Designing a minibinder against a Dehalococcoidia aminotransferase

The target is an aminotransferase class I/class II large domain-containing protein from a Dehalococcoidia bacterium.

Target sequence: MMEKFRIRRKIVHEGLNSIEGIDCRLPLGAFYAFPNISGTGLTSSEFAGKAFDEYGVALLSGTAFGKYGDNYIRISFANSEDNLSLAIDRLSKMIKDLH

Starting binder sequence: MSIFEKFLSYIENPESVEGNVVVKNEKERELVRILRERFKKVGMDFSSEQMSALVIGLYEDGFDIEKALEEALKELEEQ

Predicted starting complex, target first:
């Protein structure tokens, strides 16, 4: 059970950092990552909106969480490994399609 | 408690949802677009992020997303 949580965290952390323009430090909290997406050229609201509207990934911008601004999004580990991998794959495609 | 009141609670409280959702089903994605347009027609112009919070909230509370969206659309059409 704890091993599955570690695997999910690894999928998200490594997957996000493989995407050009995204810098995800190891999460300080147990259940969320707040990657910096400023290197993509999108604001956090543009990122979240495009992910949802065009790539079917529902996630929230960091602006919903007070201390994170236009440069961050929130990604939760509270999902299956398959769904997290699919989310990462779709976000990777989204960023590739920008360039 | 109406389905619309539940939908609005997610939309108005995005910090209350915890997860992320991958919408795999194209029909569900189309229903979300249609629902957003219908809200707009009645003066409720919700952002993509607000619609994301709705979808996440439905998933977390165990709704069948397709059925919940269809139910809401039928109720809007009966207005």
């Amino acid at each position: 059970m704890m091993e599955k949580f570690r695997i999910r965290r690894k999928i998200v952390h490594e997957g996000l950092n493989s995407i050009e323009g995204i810098d995800c430090r190891l999460p300080l909290g147990a259940f969320y990552a707040f990657p910096n997406i400023s290197g993509t050229g999108l604001t956090s609201s543009e990122f979240a909106g495009k992910a949802f509207d065009e790539y079917g990934v529902a996630l929230l911008s960091g602006t919903a969480f007070g201390k994170y601004g236009d440069n961050y999004i929130r990604i939760s580990f509270a999902n299956s490994e398959d769904n997290l991998s699919l989310a990462i794959d779709r976000l990777s495609k989204m960023i590739k399609d920008l360039h | 408690m109406s389905i619309f009141e539940k939908f609005l609670s997610y939309i108005e409280n995005p910090e209350s949802v915890e997860g992320n959702v991958v919408v795999k089903n194209e029909k569900e994605r189309e229903l979300v677009r249609i629902l957003r347009e219908r809200f707009k027609k009645v003066g409720m112009d919700f952002s993509s992020e607000q619609m994301s919070a709705l979808v996440i909230g439905l998933y977390e509370d165990g709704f069948d997303i397709e059925k919940a969206l269809e139910e809401a659309l039928k109720e809007l059409e009966e207005q």

All structures and outcomes here are computed predictions, and none has been confirmed by experiment.

Binder N20, in a loop, touches target I75 and S76 and hydrogen-bonds to S76 and N79. What does N20→Q do to the starting design?

Predicted binding is improved, and this candidate becomes the reference, the design on which further mutations are made. Glutamine keeps those contacts and also reaches target L59, probably thanks to its extra methylene.

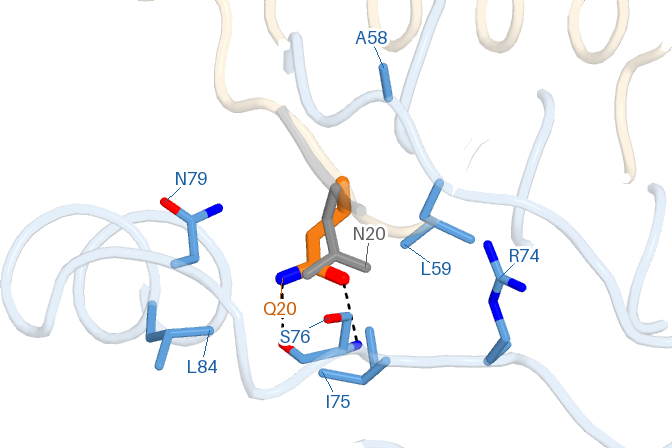
N20→Q near target L59, I75 and S76, with the old side chain gray, the new one orange and target residues blue. Only one of the repeated predictions is pictured each time, with dashes for its possible hydrogen bonds; a bond that most other predictions lack is treated as absent in the text.

The backbone of binder V23 hydrogen-bonds to target G56 and R90. How does V23→P fare?

It is predicted to impair binding and is dropped. Proline only grazes those residues, and binder K24 loses contact with target L86. Proline has no amide hydrogen and restricts the backbone, which likely disrupts the pairing in this arrangement of the loop.

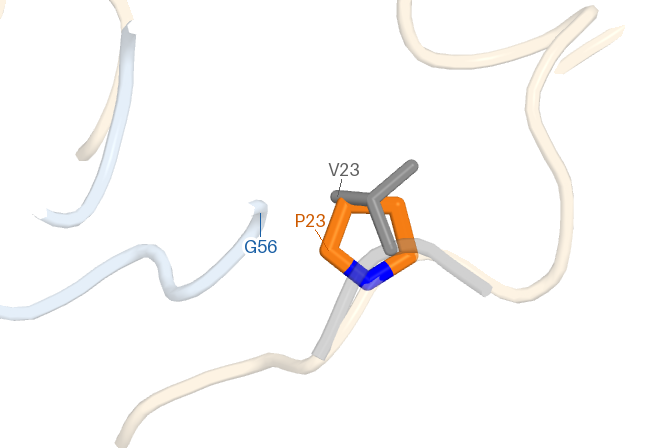
V23→P beside target G56.

In the same loop, E15 brushes target F65, and the E18 backbone bonds to target R74. What follows from E15→R with E18→G?

Predicted binding is reduced, so the reference stands. R15 rests against target A64 and F65, and G18 keeps the backbone bond, so the contacts do not explain the loss. Glycine may loosen the loop, but either mutation could be responsible.

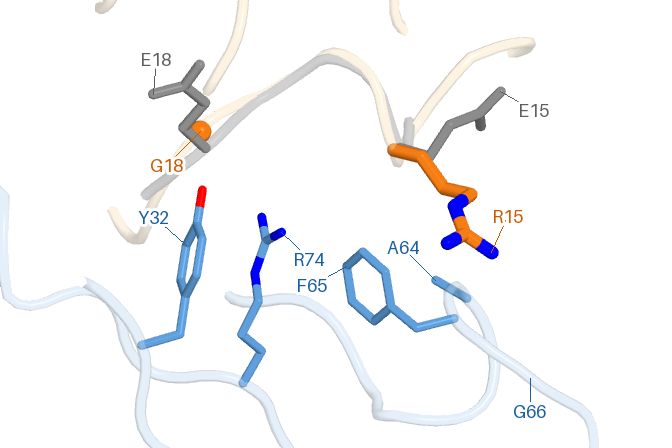
E15→R and E18→G with target A64, F65 and R74.

Binder E12, in the first helix, has no lasting target contact, while loop residue K24 bonds to target N83 and touches L86. What happens with E12→K and K24→L?

The pair is predicted to improve binding, and both are kept. K12 still makes no lasting contact. L24 lies against target F52, and its backbone takes over the bonds to G56 and R90. Binder V22 now pairs with target A58 and V21 with target N79, while Q20 moves to target A78. The loop appears to slip by one residue, giving leucine a hydrophobic partner, although neither mutation is tested alone.

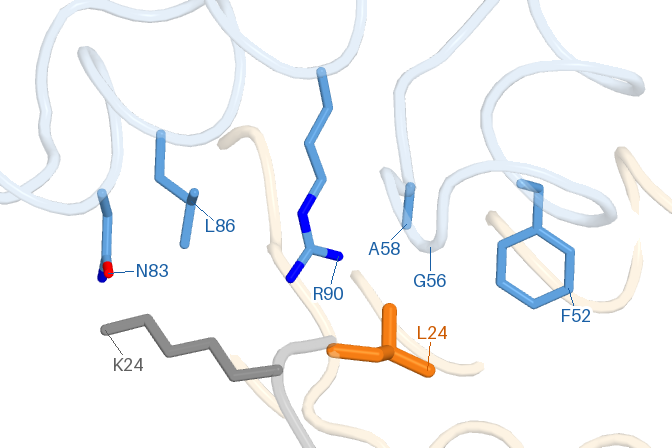
K24→L among target F52, G56, N83 and R90.

Binder Q20 now leans on target A78. Does Q20→K make a difference?

Predicted binding is essentially unchanged, and Q20 stays. Lysine touches A78 too, suggesting that either side chain's aliphatic stem serves here.

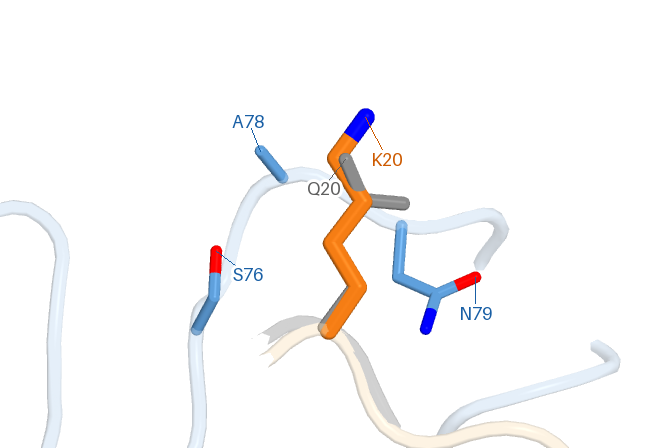
Q20→K near target S76, A78 and N79.

Binder V23 now touches target L86, A87 and R90. Binder S52, in the third helix, touches target F52 and A58 and bonds to the L59 backbone. What comes of V23→P with S52→A?

Predicted binding is improved, and both enter the reference. P23 sits against target N83 and L86, A52 keeps serine's nonpolar contacts, and binder G19 and Y59 gain bonds to target S76 and N83, respectively. Proline is probably tolerated now because L24 supplies the backbone pairing, and alanine may suit its hydrophobic surroundings. Their separate contributions are unknown.

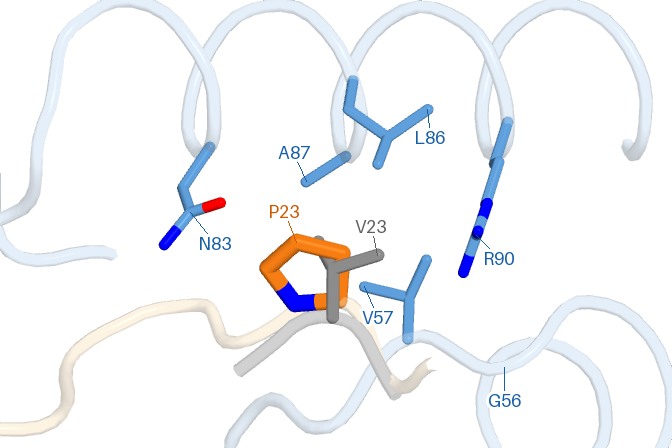
V23→P beside target N83, L86, A87 and R90.

Binder Y59, in the third helix, rests on target N79 and hydrogen-bonds to N79 and N83. What is the effect of Y59→F?

Predicted binding stays about level, and tyrosine is retained. Phenylalanine loses both bonds but still touches N79, so the hydroxyl seems to add little.

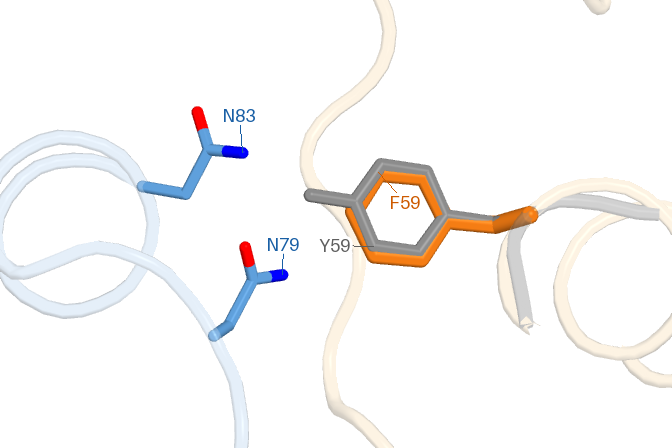
Y59→F with target N79 and N83.

Binder G19 pairs with the backbone of target S76, and R36, in the second helix, forms a salt bridge with target D53. How does a candidate with G19→T and R36→N compare?

Its predicted binding is reduced, and it is set aside. T19 keeps the pairing and adds contacts with target Y32, F65 and R74, but N36 loses the bridge and binder E18 loses its bond to R74. Threonine may distort a backbone that suits glycine, though this candidate cannot separate the two mutations.

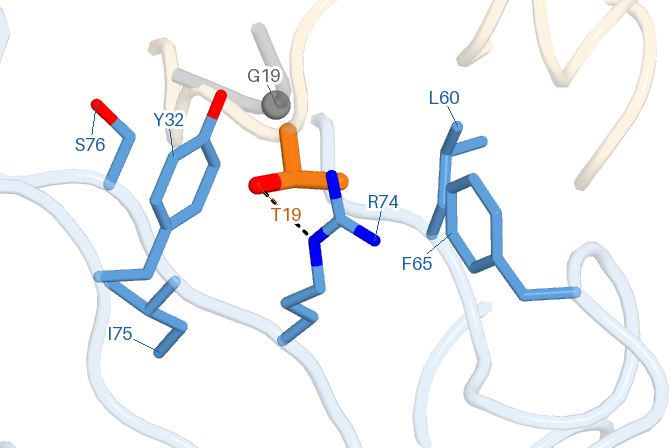
G19→T among target Y32, F65, R74 and S76.

Binder loop residue V17 only skims target L60 and R74. What does V17→S bring?

This mutation is predicted to improve binding and is carried forward. Serine makes similarly faint contacts, now including target F65, which hardly explains the gain. A small polar residue may simply suit a position so loosely held against the target.

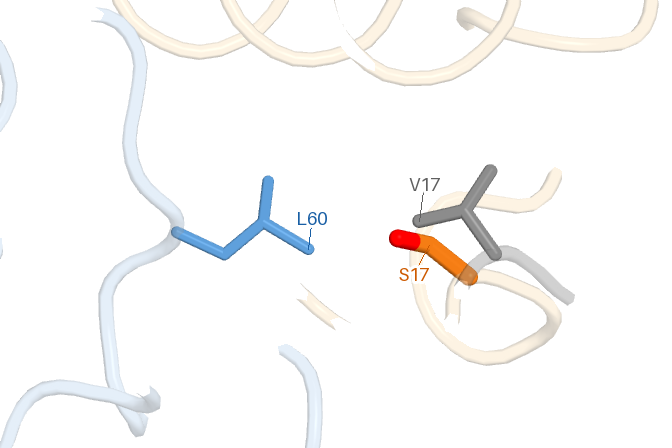
V17→S near target L60.

Binder P23 touches target N83 and L86, and binder Y59 bonds to target N79 and N83. What about P23→D with Y59→N?

Together they are predicted to impair binding, and neither is kept. D23 touches target L86 and A87 and bonds to the A87 backbone, while N59 has no stable contact. Losing the aromatic ring or placing a charge against nonpolar residues could each be costly.

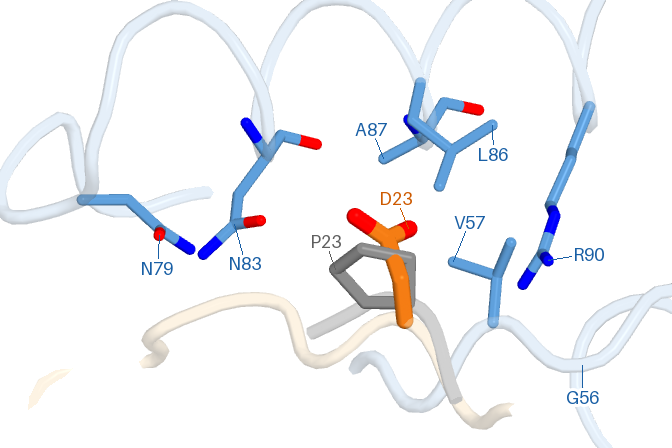
P23→D beside target N83, L86 and A87.

Binder Q20 touches target A78 and bonds to its backbone, whereas E66, in the fourth helix, has no regular partner on the target. Where do Q20→L and E66→K lead?

They leave predicted binding about the same, so the reference holds. L20 touches A78 without the bond, and K66 finds no partner either. That bond appears dispensable.

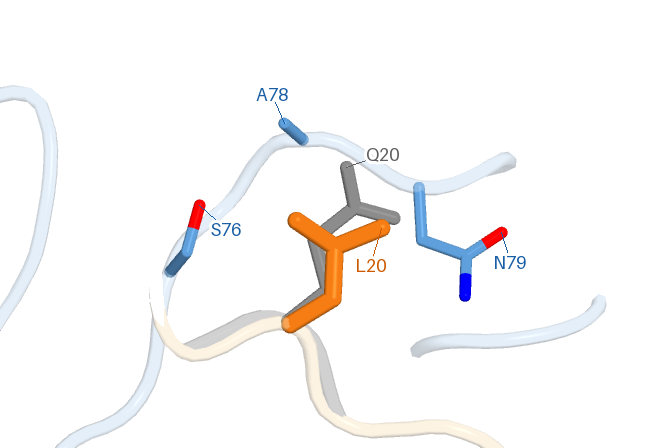
Q20→L near target S76, A78 and N79.

Binder E18 bonds through its backbone to target R74. How does the design respond to E18→W?

Predicted binding is reduced, and glutamate stays. Tryptophan reaches target Y32, but the R74 bond disappears, perhaps because accommodating the large ring displaces the loop.

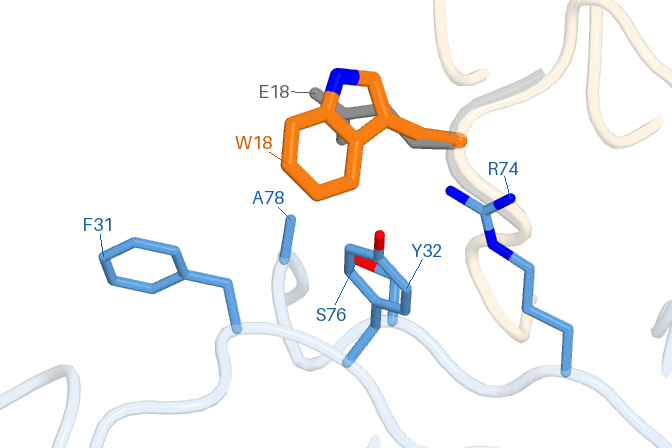
E18→W with target F31, Y32 and R74.

Binder V21 nestles among target L59, I75 and A87. Binder E49, in the third helix, bonds to target S45 and S61 and touches A48. What results from V21→Y with E49→R?

Predicted binding is greatly reduced, and the candidate is discarded. Y21 keeps valine's contacts and extends to target L91, while R49 touches only S45 and loses both hydrogen bonds. Tyrosine may crowd the hydrophobic site, and arginine cannot accept bonds from serine as a carboxylate does. Either change could dominate.

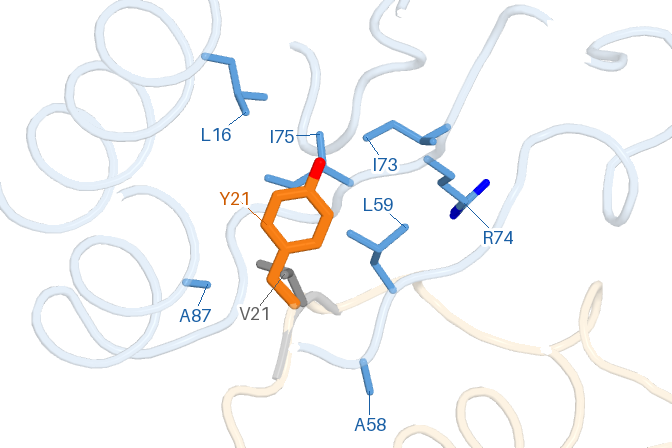
V21→Y among target L59, I75 and A87.

Binder R36 still forms its salt bridge with target D53. What does R36→G do alone?

There is no appreciable change in predicted binding, and R36 remains. Glycine makes no lasting contact, so the bridge seems to matter little. This points toward G19→T as the likelier problem in the earlier pair.

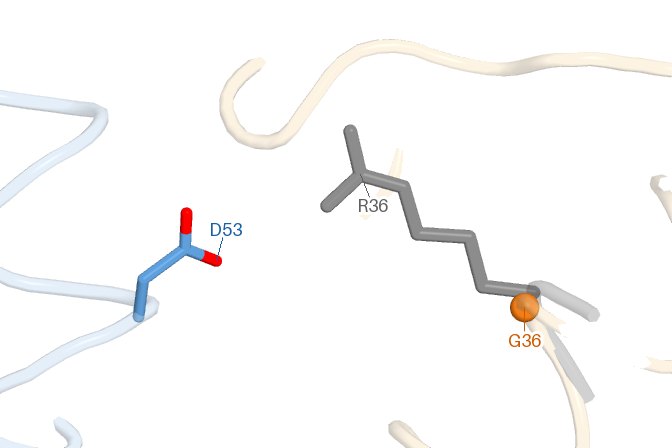
R36→G beside target D53.

Binder E15 lightly brushes target A64 and F65. How does E15→P turn out?

It is predicted to impair binding and is not adopted. P15 grazes target L60 and the neighbouring contacts rearrange: binder S16 and S17 gain partners, but P14, E18 and V21 lose contacts with target A64, R74 and A87, respectively. Proline's rigidity probably reshapes the loop.

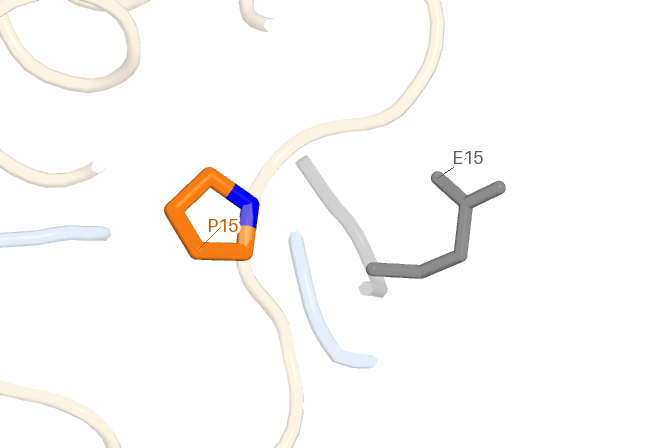
E15→P, with the old binder laid onto the new pose.

In the binder's second helix, R29 bonds to the backbone of target D53 and touches G56, while R36 pairs with the D53 charge. What happens with R29→N and R36→K?

Predicted binding is effectively unchanged, and the reference is retained. N29 makes only glancing contact with target F52 and G56, and K36 has no steady partner. Both arginines therefore seem peripheral.

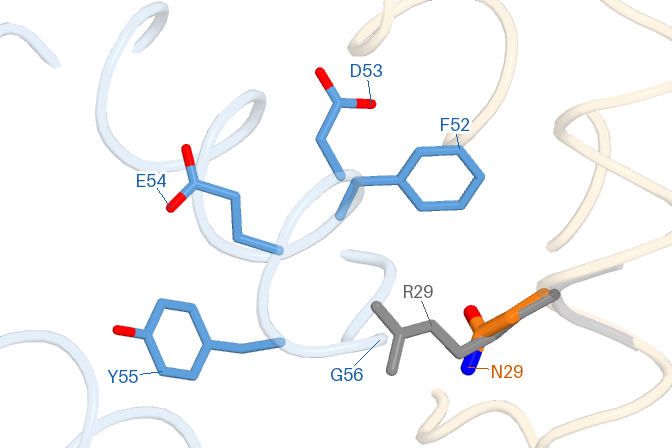
R29→N near target F52, D53 and G56.

The best design overall carries E12→K, V17→S, N20→Q, V23→P, K24→L and S52→A. Its predicted binding is greatly improved over the start, and its interface is modelled with confidence.

Final binder sequence: MSIFEKFLSYIKNPESSEGQVVPLNEKERELVRILRERFKKVGMDFSSEQMAALVIGLYEDGFDIEKALEEALKELEEQ

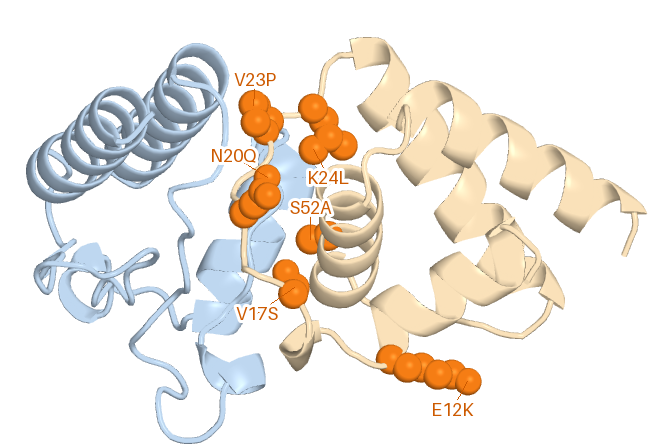
The final complex, with the target pale blue, the binder pale orange and side chains that differ from the start as orange spheres.

Against this target, the predictions favor a binder loop, positions 18 to 24, whose backbone bonds to target R74, S76, N79, A58, G56 and R90. In the preferred arrangement, a compact hydrophobic V21 meets target L59, I75 and A87, P23 lies against target L86, and L24 joins binder V32, M51, A52 and V55 around target F52. They also lean toward glycine at binder position 19, a carboxylate at 49 facing the target's serines and an aromatic ring at 59, though these preferences, like those at 21, 23, 24 and 52, rest on paired mutations. A small polar residue is favored at 17, while position 20, once the loop has shifted, and positions 29 and 36 tolerate change.

The predictions disfavor changes that appear to disturb the binder loop: proline at 15, tryptophan at 18, proline at 23 while that residue supplies the backbone pairing, and possibly larger side chains at 19 or 21. An added side-chain contact is no guarantee of better predicted binding, especially when a backbone bond is lost in exchange.